Researcher: An aspartate on a target helix, ringed by antibody side chains, marks this site. The target is a DUF86 domain-containing protein from Inhella, possibly one domain of it, and the binder is a nanobody.

Target sequence: MKGTPHSVDEVLRHMLEAADEIIAFVQGMDAKAFEADRKTRNAAVRSLEVIGEAARNLQRHHPEFVELHPNLPLRAAAGMRNALIHGYFEVDWPQVWTTVVRDIPALRRQVQALLVSRA

Starting nanobody: QVQLQESGGGLVQPGGSLRLSCAASGRTFSDYAMGWFRQAPGKGREFVASISAFSDSTDYTDSVKGRFTISRDNAKNTMYLQMNNLKPEDTATYYCARGLPPMISRRLSSYDHWGQGTQVTVSS

The predicted pose of the binder on its target:
């Protein structure tokens, strides 16, 4: 670990930005188009990994914040990154699609609400 | 070592309702996606529903959409399947399963732990 870790708000903003990128990447697509578009689906996976790394950062460096927000699914987000990186099985593109259109917008709403409440 | 135990199965008339429960042991229930699968006699195990570890994502096979609702209570380490408007074709052994990744999946291979099953019989 190098120097002072980023603040909770900085990490939450990085998470929000990655979520917004994913939403923009898939705008106007359906599942079939997403699965066929290798550039877009790889970009979405990279942004999911950024979200998962931000979640790991919060757990590692800000445990008091994590304790105060048990409904924020940080361990799930970090586990998502681990599954995408380690390749326990072939990438399940329908699963990734559902994640980007349902879980990510929901996570974005939670993160946005936290940033507003902390301002 | 996780263990999963289904309950709530039984015999019901067409149009009736049942609520299945899946109790999970262990501390990390909230980290995993969960799913329901079913197996009718002479058929393979088929996907019914799944819920993400994020808890906002659910997926259902087409034949149960609008009739079945998956949910979870992480404080009780329990997943539920509310089954309404049951039909004879819903007759099967229902299995709960824990997913390896926290995301929903219809794939059997995405689930690493399984319950023993509970029988649901919808009489004609």
């Amino acid at each position: 670990m190098k120097g002072t870790p980023h603040s909770v708000d900085e990490v939450l903003r990085h998470m929000l930005e990655a979520a917004d990128e994913i939403i923009a990447f898939v705008q106007g697509m359906d599942a079939k188009a997403f699965e066929a578009d290798r550039k877009t689906r790889n970009a979405a996976v990279r942004s999911l990994e950024v979200i998962g790394e931000a979640a790991r950062n919060l757990q590692r460096h800000h445990p008091e914040f994590v304790e105060l927000h048990p409904n924020l699914p940080l361990r799930a987000a970090a586990g998502m990154r681990n599954a995408l990186i380690h390749g326990y099985f072939e990438v399940d593109w329908p699963q990734v699609w559902t994640t980007v259109v349902r879980d990510i917008p929901a996570l974005r709403r939670q993160v946005q609400a936290l940033l507003v409440s902390r301002a | 070592q996780v263990q999963l135990q289904e309950s709530g199965g039984g015999l019901v008339q067409p149009g009736g309702s049942l609520r299945l429960s899946c109790a999970a042991s262990g501390r990390t229930f909230s980290d995993y996606a969960m799913g329901w699968f079913r197996q009718a006699p002479g058929k393979g195990r088929e996907f019914v529903a799944s819920i993400s570890a994020f808890s906002d994502s659910t997926d259902y096979t087409d034949s149960v959409k609008g009739r079945f609702t998956i949910s979870r209570d992480n404080a009780k380490n329990t997943m539920y399947l509310q089954m309404n408007n049951l039909k004879p074709e819903d007759t099967a052994t229902y299995y709960c399963a824990r997913g390896l990744p926290p995301m929903i999946s219809r794939r059997l291979s995405s689930y690493d732990h399984w319950g023993q099953g509970t029988q649901v019989t919808v009489s004609s």

Numbering is sequential along each chain, with no antibody scheme. How do the two meet?

Modeller: Every structure and effect on binding here is a computed estimate, not a measurement. That aspartate is target D103, hydrogen-bonded by S52 and S57 of the nanobody's CDR2. CDR2 and CDR3 cover a hydrophobic patch around target A76 and M80, and CDR3 continues to target Q95 and D92. In CDR1, D31 forms a salt bridge with target R75. All edits are in the nanobody, each made on the best design so far, the incumbent.

Researcher: What does S52R in CDR2 do?

Modeller: It is predicted to weaken binding greatly. The serine's hydrogen bond to target D103 gives way to a complex that cannot be placed with confidence. Arginine complements the charge, but is probably too long for a spot where serine already reaches.

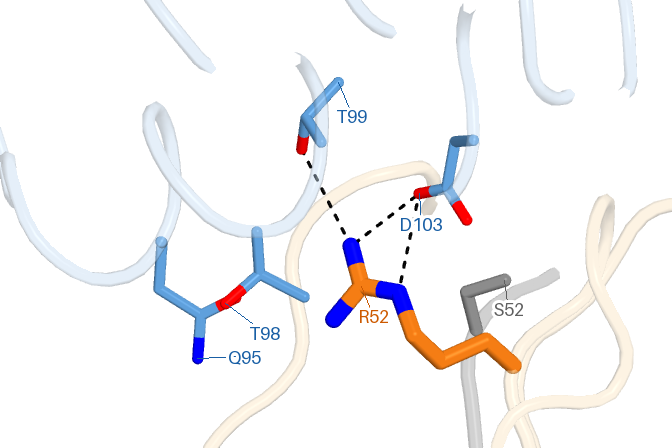
S52R near target T99 and D103, with the old side chain gray, the new one orange and target residues blue. Each close-up shows one of several predicted models, with close polar atoms joined by dashes; a bond that most other predictions lack is treated as absent in the text.

Researcher: And F54L in CDR2 together with P102F in CDR3?

Modeller: This mutant is predicted to be deleterious. F54 lies against target P73, A76, A77, M80 and D103, whereas leucine meets P73 and L107. At binder position 102, phenylalanine keeps proline's contacts with target A76 and M80 but trades G79 for T99 and D103. The pose shifts, bringing binder P101 onto target G79 and breaking hydrogen bonds to target R102, Q95 and D92. The new ring may push the loops out of register, though neither edit is isolated.

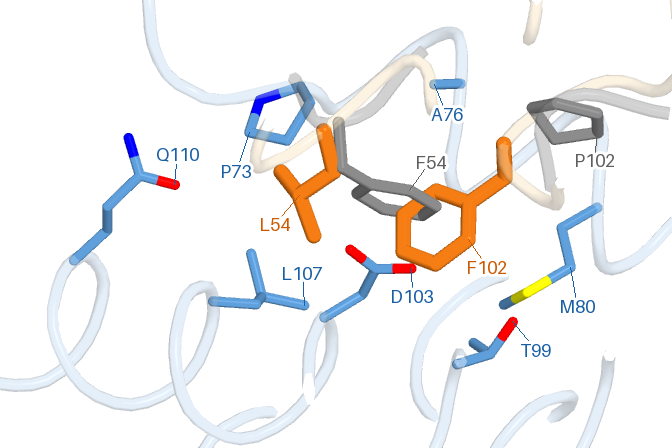
F54L and P102F with target P73, A76, M80, D103 and L107.

Researcher: What about F54V with T58R, both in CDR2?

Modeller: Together they are predicted to strengthen binding, and this mutant becomes the incumbent. Valine keeps only target A76 and D103 from the ring's contacts. R58 retains threonine's backbone hydrogen bond to target R102. Binder S55 settles against target D103, while binder L100 leaves target F89. A smaller residue at 54 may let CDR2 sit closer, but the credit could belong to either edit.

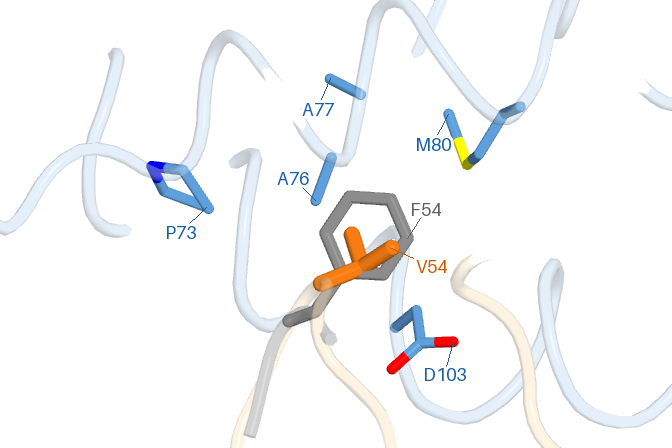
F54V with target P73, A76, A77, M80 and D103.

Researcher: How does D59N in CDR2 fare?

Modeller: The predicted effect is strongly deleterious. D59 only grazes target R102, yet with asparagine no reliable pose emerges. Losing a negative charge near that arginine could matter, but so faint a contact does not explain the size of the change.

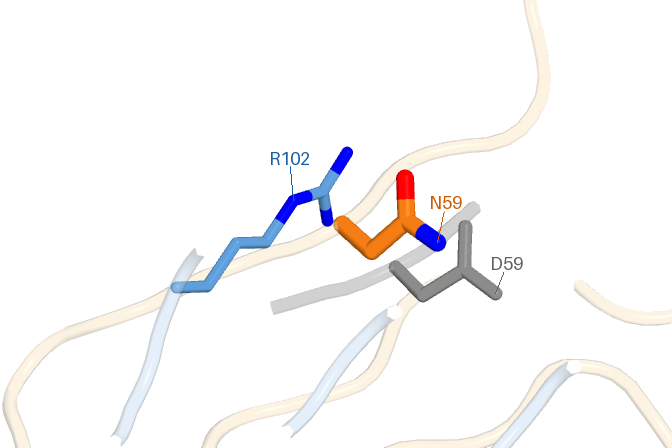
D59N beside target R102.

Researcher: Suppose V54F is combined with S105Q in CDR3.

Modeller: Binding is predicted to weaken sharply. The ring adds target A77, M80 and L107 to valine's contacts, but binder S55 comes off target D103. Glutamine gives up serine's hydrogen bond to target D92 and merely brushes Q95, which also loses its backbone bond with binder M103. The extra packing apparently cannot repay the polar losses, whichever edit causes them.

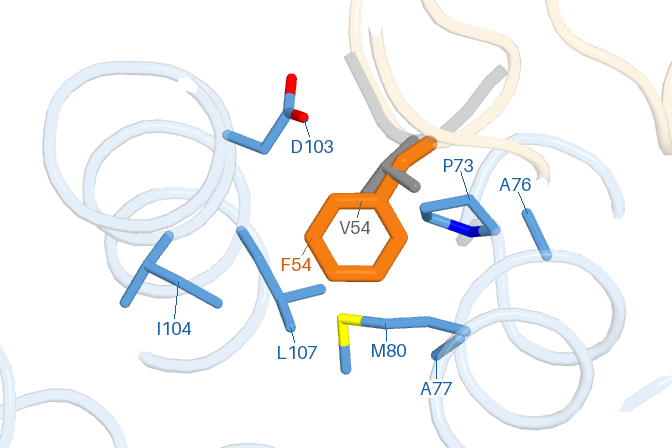
V54F with target A76, A77, M80, D103 and L107.

Researcher: What happens with M103H in CDR3?

Modeller: It is predicted to be highly deleterious. The methionine rests on target M80, Q95 and T99, with a backbone hydrogen bond to Q95, while the histidine mutant has no dependable pose. A rigid, polar ring is probably a poor substitute for a flexible, greasy chain between these helices.

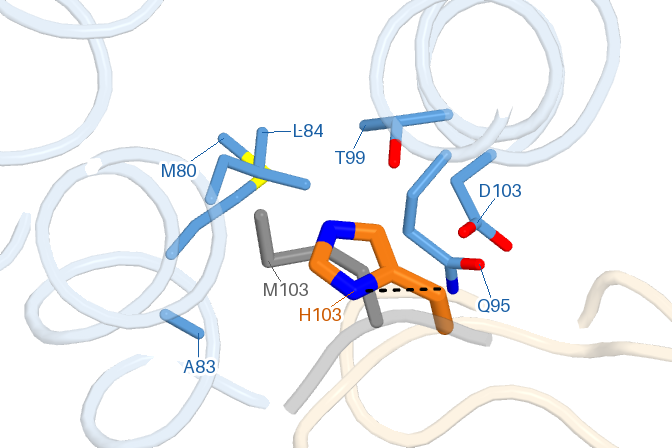
M103H among target M80, A83, L84, Q95 and T99.

Researcher: And P101A, in the same loop?

Modeller: That edit is predicted to be beneficial, so it joins F54V and T58R in the incumbent. Alanine, like proline, scarcely reaches target A83 and Q95. The changes are elsewhere: binder M103 gains target A83, and binder S55 gains a backbone hydrogen bond to target D103, though binder V54 leaves target A76. Removing proline's backbone constraint may let the loops seat better.

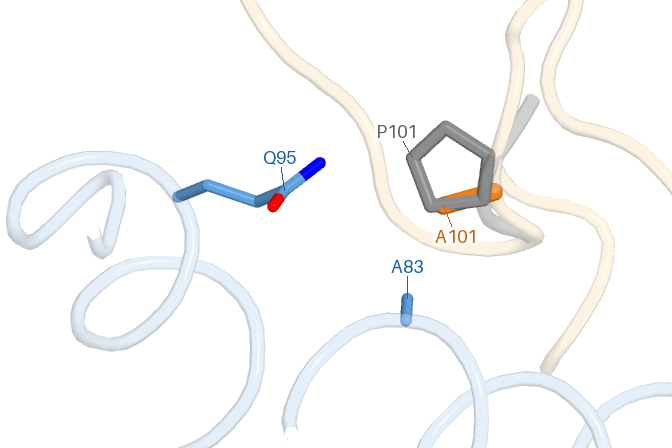
P101A near target A83 and Q95.

Researcher: What of D31T in CDR1 with S105P in CDR3?

Modeller: The pair is predicted to weaken binding considerably. Threonine still touches target R75 but cannot form aspartate's salt bridge. Proline has no hydroxyl for target D92 and only skims Q95. Binder R106 picks up target P94, but in CDR2, S57 loses target R102 and D103, and S55 loses its backbone bond to D103. Each edit removes a polar interaction, so the blame cannot be divided.

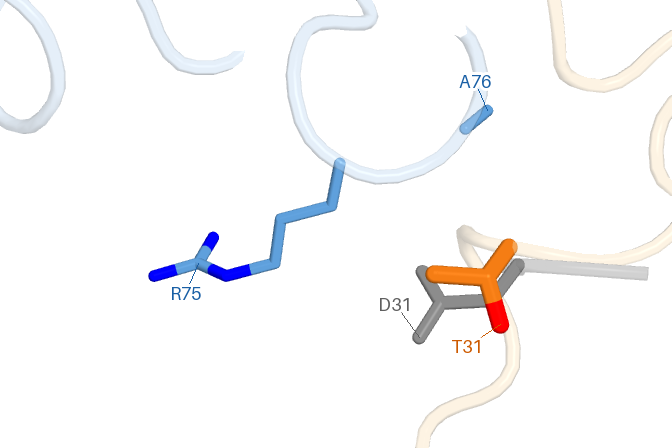
D31T with target R75 and A76.

Researcher: How about S57Y and R58Y in CDR2?

Modeller: A large weakening of binding is predicted. In the incumbent, S57 sits against target R102 and hydrogen-bonds to D103, while the backbone of R58 bonds to R102. With the tyrosines, the placement is too uncertain to assign contacts. Adjacent aromatic rings may crowd this close approach to the helix, although either alone might be responsible.

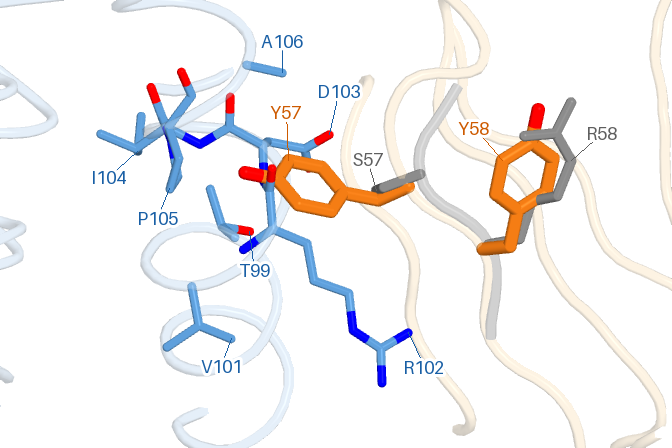
S57Y and R58Y laid onto the earlier design's pose, with target T99, R102, D103 and A106.

Researcher: What does S55R do in that loop?

Modeller: It too is predicted to be strongly deleterious. S55 nestles against target D103, hydrogen-bonding through both side chain and backbone, and arginine leaves no trustworthy pose. As at position 52, fit seems to count for more than opposite charge. The nearby target R102 may also repel it.

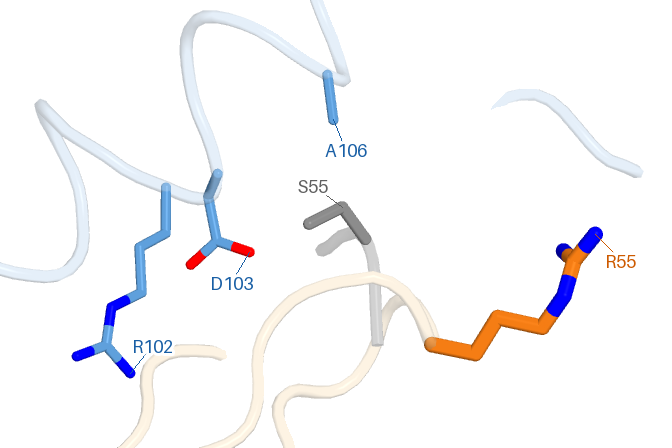
S55R laid onto the earlier design's pose, with target R102, D103 and A106.

Researcher: And S110H in CDR3?

Modeller: Predicted binding weakens markedly. Serine hardly meets target D92, whereas histidine presses against it. Meanwhile, binder S105 loses its hydrogen bond to that aspartate and binder R107 loses its packing there. The new contact appears to displace more useful ones.

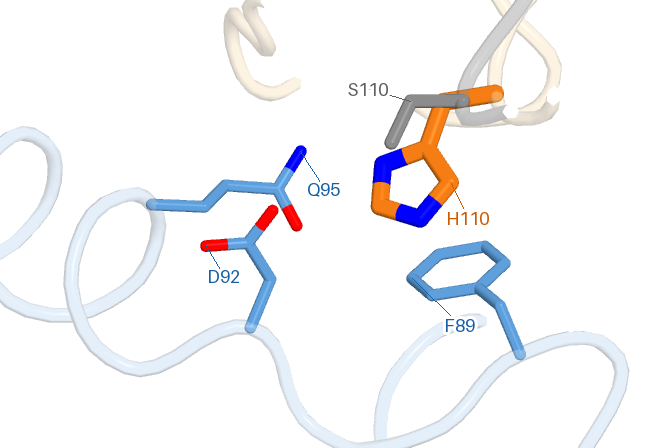
S110H with target F89, D92 and Q95.

Researcher: What about R107K, also in CDR3?

Modeller: It is predicted to be neutral, and the incumbent keeps arginine. Lysine still lies against target D92, but the salt bridge is gone. Perhaps a positive charge nearby is enough, or that bridge contributes little.

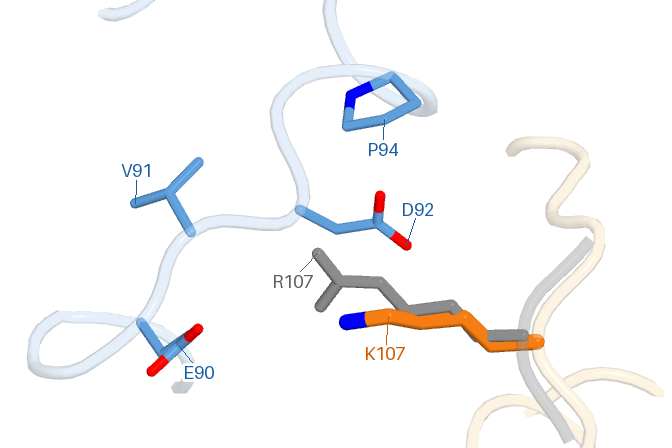
R107K with target E90, D92 and P94.

Researcher: How does V54F do by itself?

Modeller: On its own, it is predicted to weaken binding. Valine now touches target M80 and D103, and phenylalanine exchanges M80 for P73, A76 and A77. Binder S55 loses its backbone bond to target D103, and binder M103 loses target A83. The ring covers more surface, but seems to prop its neighbours away from the target.

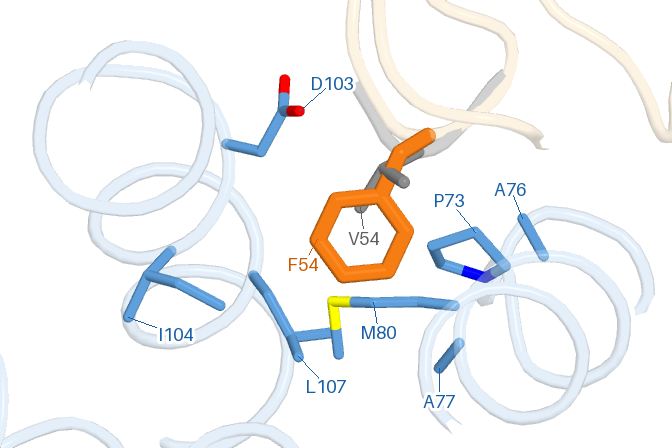
V54F with target P73, A76, A77, M80 and D103.

Researcher: And S30G in CDR1?

Modeller: The prediction is neutral, so the edit is not kept. Neither serine nor glycine makes a lasting contact with the target, which suggests that the interface has little use for this side chain.

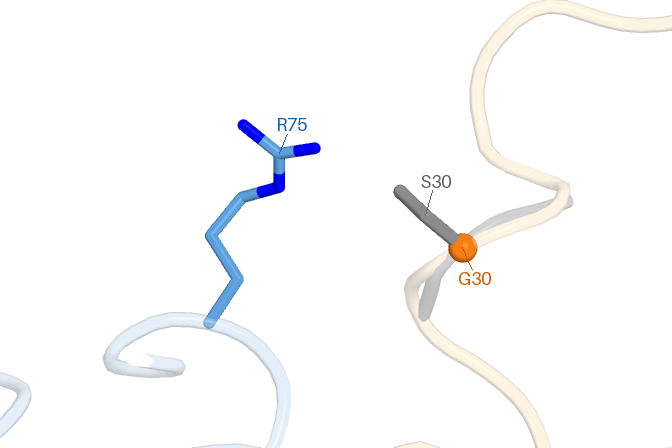
S30G near target R75.

Researcher: What do S52K and S55L do together in CDR2?

Modeller: They are predicted to weaken binding severely. Both serines hydrogen-bond to target D103, and without them no convincing pose is found. Lysine is much longer, and leucine has no hydroxyl to offer a carboxylate. The edits are not separated, but the result agrees with the arginine mutants at both positions.

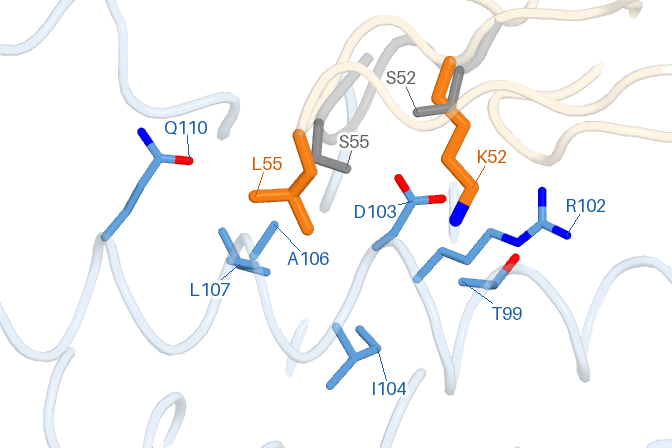
S52K and S55L laid onto the earlier design's pose, with target R102, D103, A106 and L107.

Researcher: What about V54L alone?

Modeller: It is predicted to strengthen binding, and is carried into the incumbent. Leucine keeps target D103 and trades valine's contact with M80 for A76 and A77. Binder M103 loses target A83, but the S55 backbone bond survives. Leucine plausibly reaches the alanines without the bulk of a ring. Its earlier pairing with P102F may therefore reflect that partner edit or the different background.

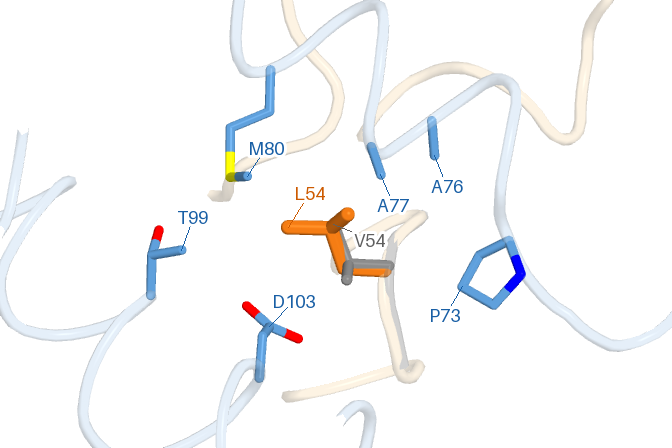
V54L with target A76, A77, M80 and D103.

Researcher: And D59N on this incumbent?

Modeller: Here it is predicted to be neutral, and aspartate stays. Either residue just brushes target R102. The same edit is strongly deleterious in the prediction made before P101A and V54L, so its effect seems to depend on the background. The contacts do not show why.

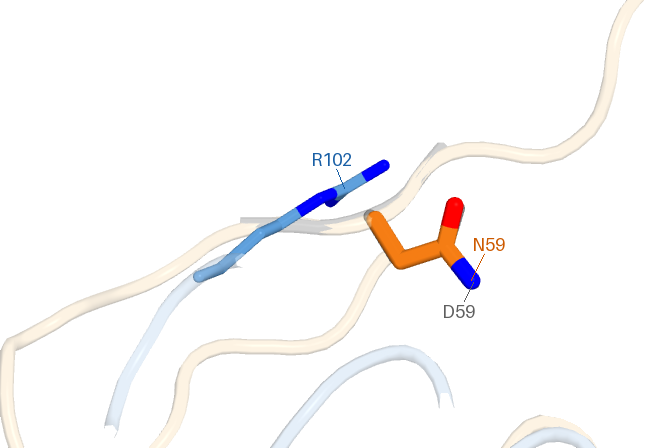
D59N next to target R102.

Researcher: Which design is best overall?

Modeller: The one carrying F54L, T58R and P101A relative to the start. It is predicted to bind far more strongly than the starting nanobody, with a confidently modelled interface.

Final nanobody: QVQLQESGGGLVQPGGSLRLSCAASGRTFSDYAMGWFRQAPGKGREFVASISALSDSRDYTDSVKGRFTISRDNAKNTMYLQMNNLKPEDTATYYCARGLAPMISRRLSSYDHWGQGTQVTVSS

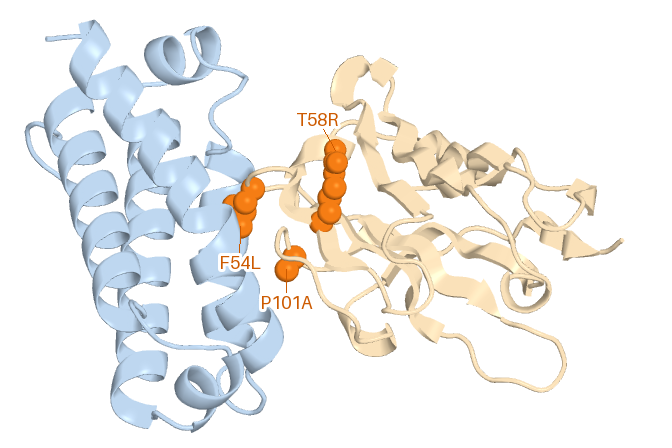
The whole final complex, with the target pale blue, the binder pale orange and side chains that differ from the start as orange spheres.

Researcher: What does this target want from a binder?

Modeller: The predictions favor small hydroxyl side chains around target D103, supplied by binder S52, S55 and S57, with the backbone of binder position 58 bonding to target R102. Over target A76 and A77, they favor a medium aliphatic residue at binder position 54, leucine ahead of valine and valine ahead of phenylalanine.

In CDR3, the favored arrangement has alanine at 101, proline at 102 against target A76, G79 and M80, and flexible, hydrophobic M103 against target M80, L84, Q95 and T99. The backbones of binder M103 and I104 bond to target Q95. At the edges, binder S105 and a basic residue at 107 meet target D92, and binder D31 pairs with target R75, though the roles of S105 and D31 rest on combined edits.

The predictions disfavor long or bulky replacements for the CDR2 serines, even positively charged ones, and histidine at binder positions 103 or 110. Above all, they disfavor added packing that costs the hydrogen bonds to target D103, Q95 or D92.